Designing a minibinder for serine acetyltransferase

A lone lysine stands out among the leucines and other largely hydrophobic residues of a mostly helical site on the target, serine acetyltransferase from Eubacteriales. The binder is an 87-residue minibinder. All structures and binding outcomes here come from computation, not measurement.

Target sequence: MLSKLKRDYVVNNKGKRVLLIMLIYRLGNKVYYSKYPFLLKKTILSLLNIANKLFIFYPLNIELPFSCKIGAGFRIVHQHGIVLNGGVEIGENCTIHHQVTIGINEFSVEKRAAKVGNNVYIGCGAKIIGNVKIEDGVKIGANAVVVKDLLKGTTAICRQEIING

Starting binder: HRRRRRRIIMKIMKLILIQIVYLAIAVQIIDEFEEEIEEFYEENGGDEEAYEEFYNERMRRALRKLKPIFKKMLRTFKEMIRTLREL

Modelled complex:
Amino acid sequence: MLSKLKRDYVVNNKGKRVLLIMLIYRLGNKVYYSKYPFLLKKTILSLLNIANKLFIFYPLNIELPFSCKIGAGFRIVHQHGIVLNGGVEIGENCTIHHQVTIGINEFSVEKRAAKVGNNVYIGCGAKIIGNVKIEDGVKIGANAVVVKDLLKGTTAICRQEIING
Amino acid sequence: HRRRRRRIIMKIMKLILIQIVYLAIAVQIIDEFEEEIEEFYEENGGDEEAYEEFYNERMRRALRKLKPIFKKMLRTFKEMIRTLREL
Repeated sequence: MLSKLKRDYVVNNKGKRVLLIMLIYRLGNKVYYSKYPFLLKKTILSLLNIANKLFIFYPLNIELPFSCKIGAGFRIVHQHGIVLNGGVEIGENCTIHHQVTIGINEFSVEKRAAKVGNNVYIGCGAKIIGNVKIEDGVKIGANAVVVKDLLKGTTAICRQEIING
Repeated sequence: HRRRRRRIIMKIMKLILIQIVYLAIAVQIIDEFEEEIEEFYEENGGDEEAYEEFYNERMRRALRKLKPIFKKMLRTFKEMIRTLREL
């Protein structure tokens, strides 16, 4: 837990807001997957859920469930409007911008969340929806909508059309 | 009244943050203990007596580290209760 938090702190340029977000998440994540006795686990998670609401959800509109599995070195460029489904998995050294949603496809039978590899860059406003695999080194451009698997090292973009006056 | 209530609320929020920090330290101590025990078991699981002695020794080290943290958490909790009574 602490080693991951130190890497998070460094990659976020020692930002205190991101440190608070990641402290609460990593502590909640460790306890969520722990083998602590039920009563202790529930008590700790209840306290952390209150802290999450007070310092993260209400002030920042960030939804980062404790059940998410996120590797070390998670860089959050702007700390607002990020929404992750509880089943999301993200590898090491990933970067995420603001107004990003990683959610499930509510119309699918399997309702699985995305699995994101290592060294993935997620531009602001990107929407990653459904049971998709995003391999290592993928870059997702601003406002891109990702609903299909992305192979290692590829780039997904939102195409623009420029019309002269 | 509004300024006083706001100051009390802000103090309570700071105490919650301090409590979270102490909790994180405690969980890290427990995590390090569990990792050491798991690694020793993987290497020496066939020697039950050696494992039990290692476990007990590391448990004592972990408890020695945890005791001052629990004292600080209790002190912080008492301050939280006293601060809440001012509302």

At the start, the binder's first helix lies across the site, with its D31 forming a salt bridge to that lysine, target K30. Each round tests a mutation on the incumbent, the best design so far.

Q: How is I81L predicted to alter the interaction between binder and target?

A: It leaves the interaction about the same, and the incumbent stays. Position 81 is on the binder's second helix, where neither isoleucine nor leucine makes lasting contact with the target.

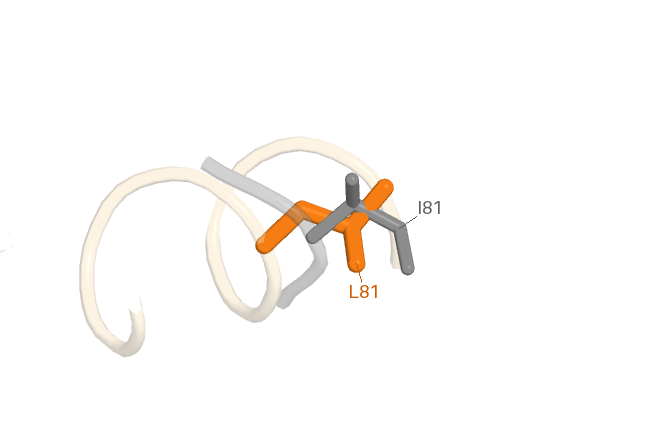
I81L, with the old side chain gray and the new one orange; target residues, blue in these close-ups, are too distant to appear here. Here and below, any dashes link polar atoms that lie close in one sampled model; only those that persist from model to model count as bonds in the text.

Q: Say M13K goes into the binder's first helix. Gain, loss, or no real change in predicted binding?

A: Gain, and M13K is carried forward. Methionine rests against target F55, while lysine reaches both F55 and L54. Its long hydrocarbon stem may supply the packing while its charged tip stays in water.

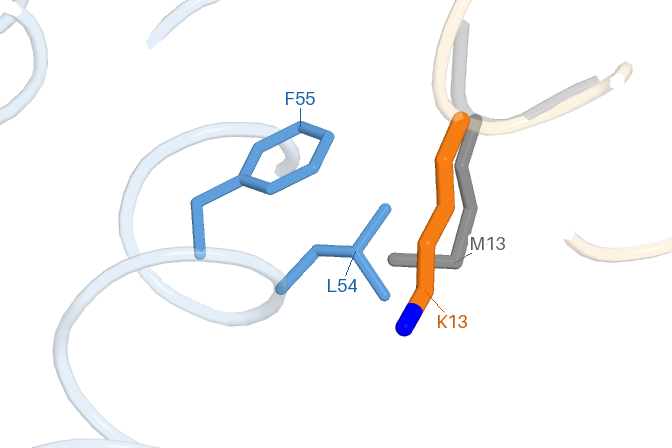
M13K beside target L54 and F55.

Q: Can you tell whether Q28E improves or worsens modelled binding?

A: Neither; it looks neutral, so Q28 stays. Glutamine and glutamate are similar in shape, and both lie against target L2 from this first-helix position.

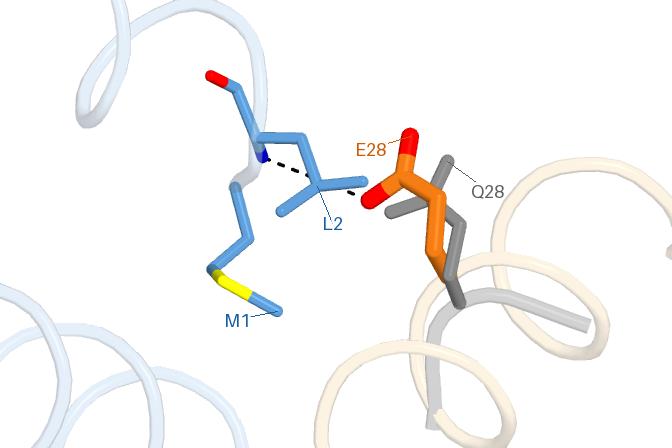
Q28E with target M1 and L2.

Q: Is complex formation predicted to be favoured or disfavoured by A24I?

A: Strongly disfavoured, so alanine stays. From the first helix, A24 only grazes target M1, L23 and L27, whereas isoleucine presses on target L23. Other binder residues pick up target L47, but packing against L54 and K30 is lost. The extra bulk probably shifts how the helix sits.

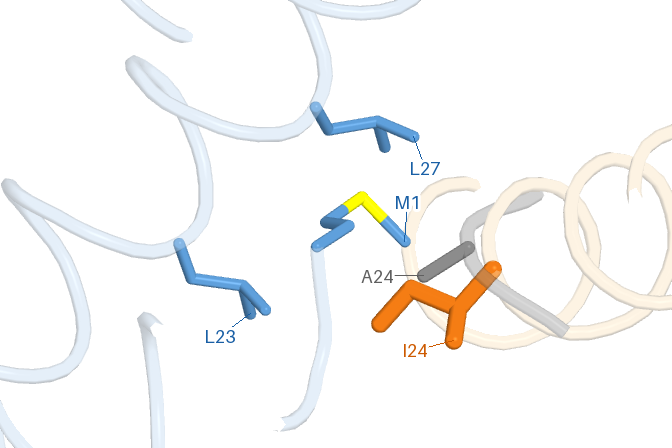
A24I with target M1, L23 and L27.

Q: Does the L17F variant hold on to the target more tightly in the model?

A: Seemingly not; its predicted grip loosens sharply, and L17 stays. This first-helix leucine spans target L20 and F55. Phenylalanine keeps only L20, and binder K13 loses target L54. The rigid ring may fit this space poorly despite being hydrophobic.

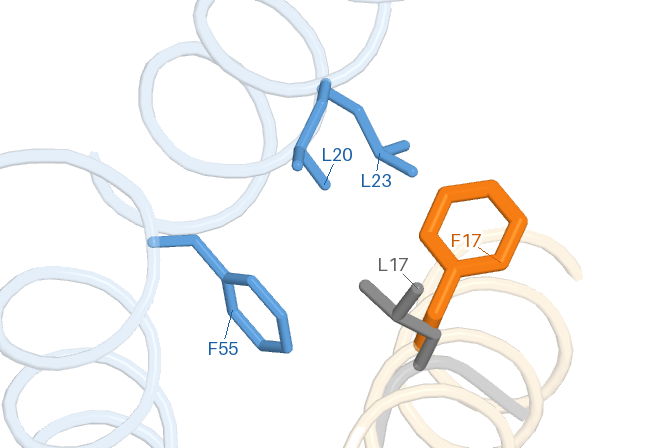
L17F with target L20, L23 and F55.

Q: How does V27L alter the computed interaction?

A: The interaction is greatly diminished, and valine stays. Valine at this first-helix position meets target L27. Leucine also reaches target K30 and Y36, but binder L23 loses target L27. A longer reach seems to come at the expense of neighbouring packing.

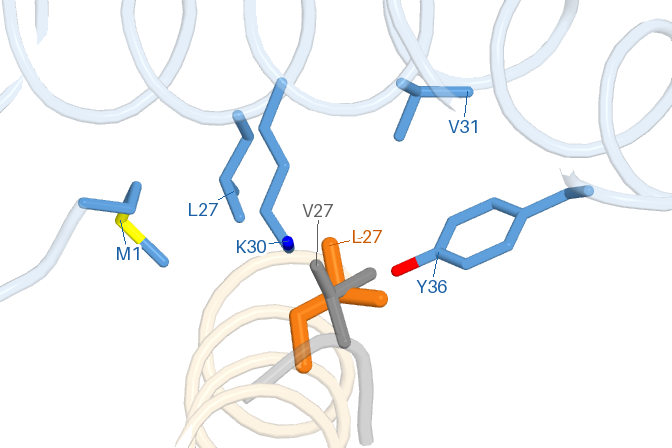
V27L among target M1, L27, K30, V31 and Y36.

Q: Say the binder carries I20E. Gain, loss, or no real change in expected binding?

A: A large loss, and the mutation is dropped. I20, central to the first helix's binding face, nestles against target L23, I24 and A51. With glutamate the binder docks differently, and E20 meets target L39. The cost of burying a charge among hydrophobic residues is the likely cause.

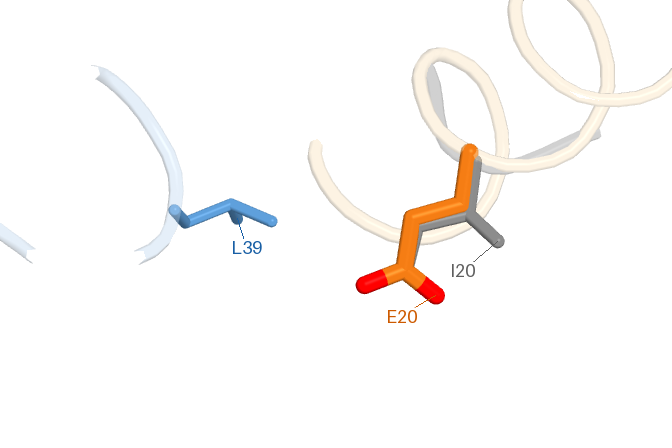
I20E near target L39, with the old binder laid onto the new pose.

Q: Does E34P improve or worsen predicted binding?

A: It worsens it greatly, so E34 stays. Glutamate only brushes target Y36; proline makes no lasting contact, and binder K13 loses target L54. These small changes hardly explain the result. Proline lacks the backbone hydrogen needed for helical hydrogen bonding, so it may distort the first helix.

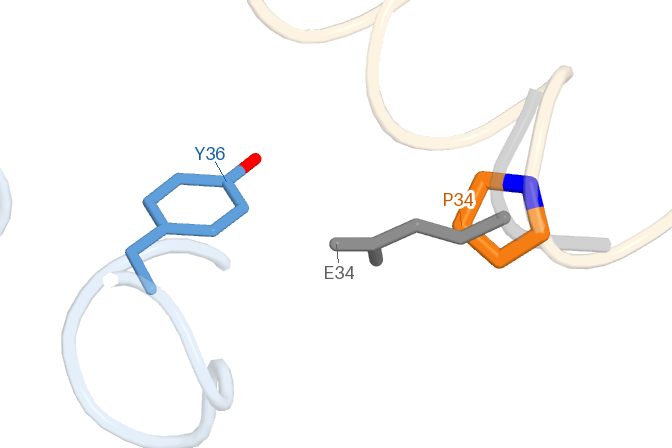
E34P near target Y36.

Q: In the model, is complex formation favoured or disfavoured by D31E?

A: Favoured, and D31E joins M13K in the incumbent. Glutamate keeps aspartate's packing and salt bridge with target K30, while also touching target M1 and hydrogen bonding to its backbone. Binder V27 gains contact with K30 too. The extra methylene probably provides the reach to serve both partners.

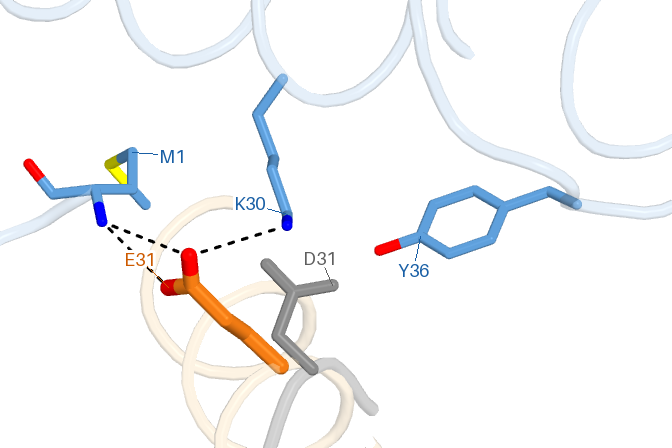
D31E with target M1, K30 and Y36.

Q: Is the I20M variant expected to hold on more tightly?

A: Seemingly not; its modelled grip is far looser, and the incumbent stands. Methionine trades isoleucine's contacts with target L23, I24 and A51 for L48. Hydrophobicity alone appears insufficient here, and a long, flexible chain may be a poor shape.

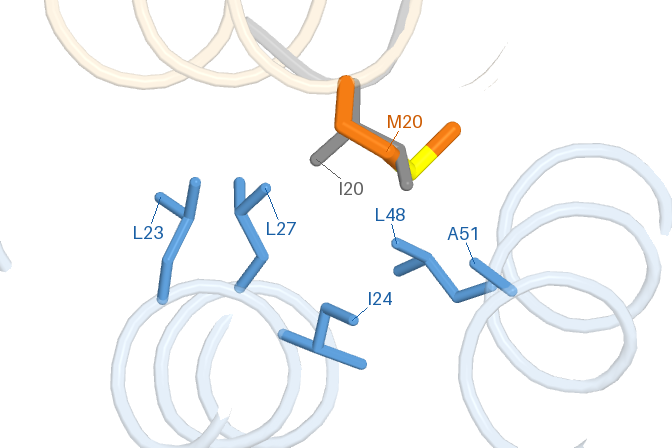
I20M among target L23, I24, L27, L48 and A51.

Q: How does I20V alter the predicted interaction?

A: The interaction is enhanced, and I20V is kept. Valine retains target L23 and exchanges I24 and A51 for L48. Binder I16 loses target F55 and binder L17 loses target L20, so the contacts alone do not explain the gain. Unlike glutamate or methionine, valine keeps isoleucine's branching near the backbone, and its smaller size may let the helix settle better.

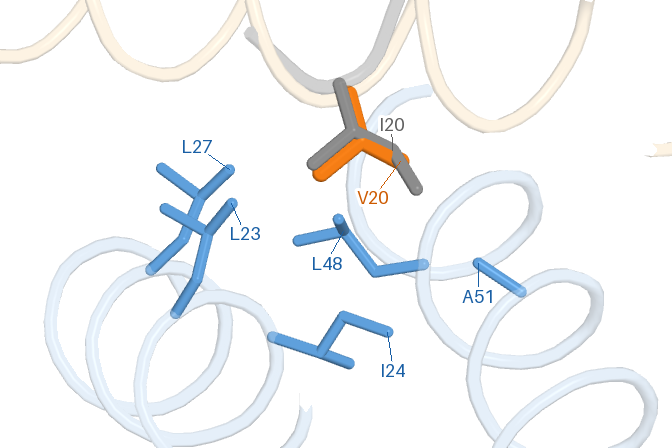
I20V among target L23, I24, L27, L48 and A51.

Q: Say I16L is introduced. Gain, loss, or no real change in computed binding?

A: No real change, so I16 stays. Isoleucine at this first-helix position touches target A51, and leucine adds L47 and F55. Wider contact does not necessarily make a better design.

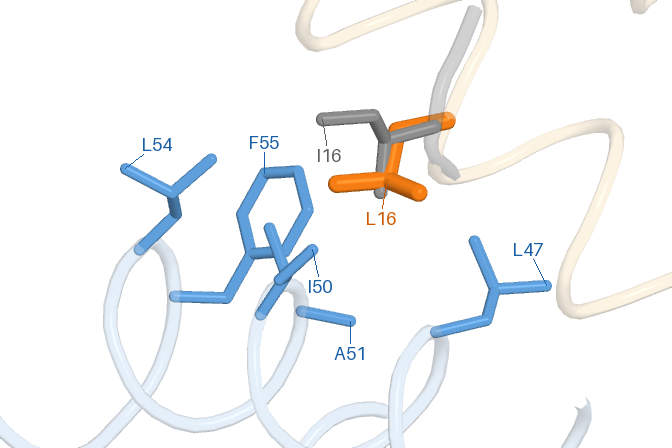
I16L with target L47, I50, A51, L54 and F55.

Q: Can you tell whether I16A improves or worsens predicted binding?

A: It worsens it greatly and is discarded. Alanine touches target F55 instead of A51. Elsewhere, binder V20 loses target L48, binder L23 loses target L27, and binder Q28 loses its hydrogen bond to the backbone of target L2. Since leucine is tolerated, position 16 seems to need hydrophobic bulk to keep the helix seated.

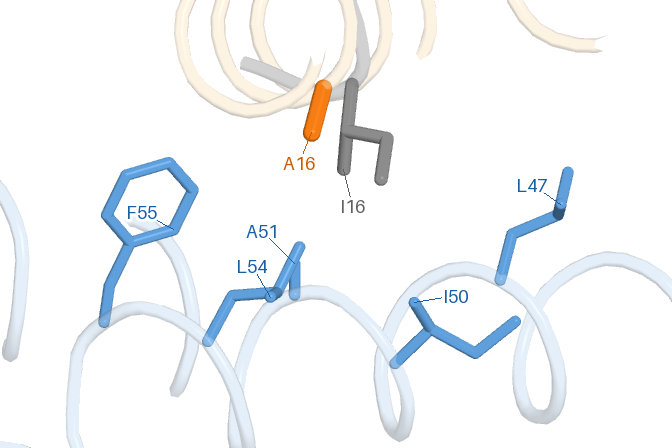
I16A with target L47, I50, A51, L54 and F55.

Q: Is modelled complex formation favoured or disfavoured by L23V in the binder?

A: Favoured, and L23V enters the incumbent. This first-helix position keeps target L27 and I44 but gives up L48, and binder Q28 loses its hydrogen bond to target L2. In return, binder L17 regains target L20, binder E34 forms a salt bridge with target K30, and F70 on the binder's second helix meets target L40. The shorter side chain may let these other parts draw closer.

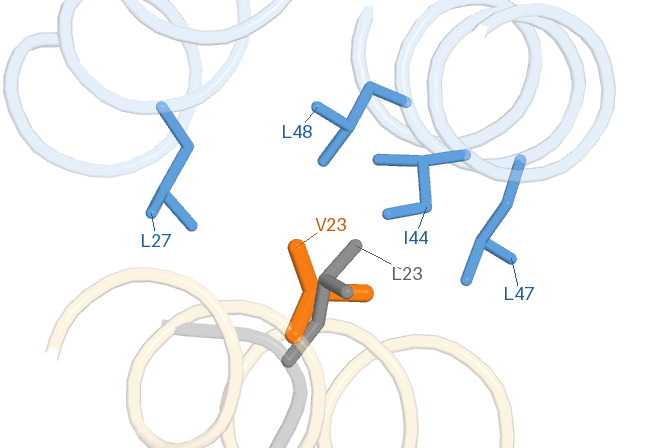
Binder L23V with target L27, I44, L47 and L48.

Q: On this incumbent, is the A24I variant predicted to hold on more tightly?

A: Seemingly not; its computed grip again loosens sharply, and A24 stays. Alanine now rests on target L27. Isoleucine meets target L23 instead, while binder L17 loses target L20 and binder E31 stops packing against target M1. Even with smaller neighbours, there appears to be little room here.

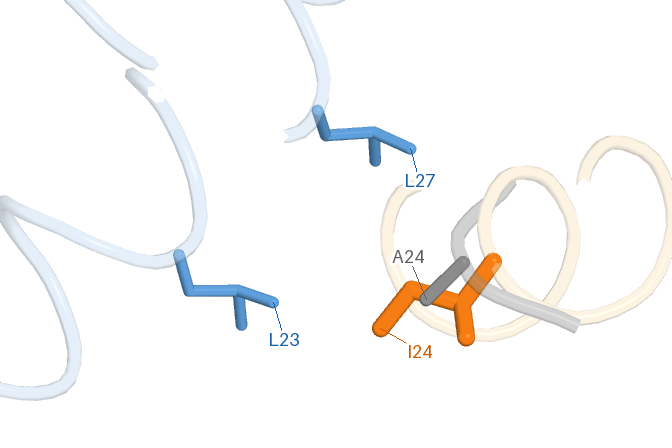
A24I with target L23 and L27.

Q: How does V27T alter the modelled interaction?

A: The interaction is diminished, and valine stays. Both side chains contact target L27, but with threonine, binder L17, E31 and F70 lose their packing on target L20, M1 and L40, respectively. Threonine resembles valine in shape but carries a hydroxyl. Taken with V27L, this suggests the position prefers something both compact and nonpolar.

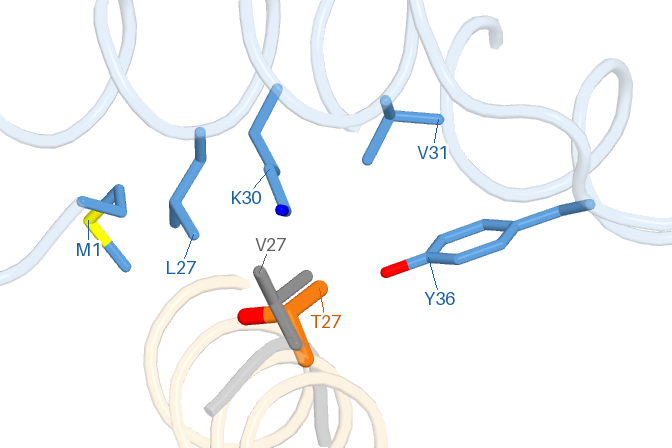
V27T among target M1, L27, K30, V31 and Y36.

The best design overall carries M13K, I20V, L23V and D31E. It is predicted to bind far better than the start, and its interface is modelled with confidence.

Final binder: HRRRRRRIIMKIKKLILIQVVYVAIAVQIIEEFEEEIEEFYEENGGDEEAYEEFYNERMRRALRKLKPIFKKMLRTFKEMIRTLREL

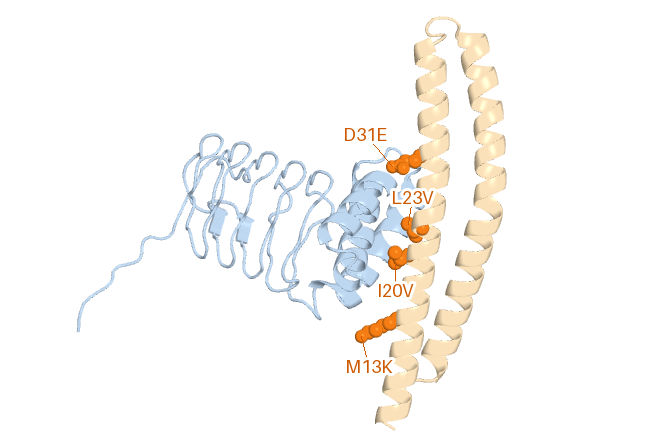
The final complex, with the target pale blue, the binder pale orange and the side chains that differ from the start as orange spheres.

For this target, the predictions favour a binder helix with a compact hydrophobic centre: valines at 20, 23 and 27 and alanine at 24, together covering target L23, L27 and I44. Toward target L20, A51 and F55, they favour larger side chains, with isoleucine or leucine at binder position 16, leucine at 17 and lysine at 13. At the other end, binder Q28 and I30 rest on target L2 and Y36, and glutamates at 31 and 34 pair with target K30, with E31 also reaching the backbone of target M1.

In the binder, the predictions argue against a charged or long flexible side chain at 20, added bulk at 24 or 27, a hydroxyl at 27, an aromatic ring at 17, alanine at 16 and proline at 34.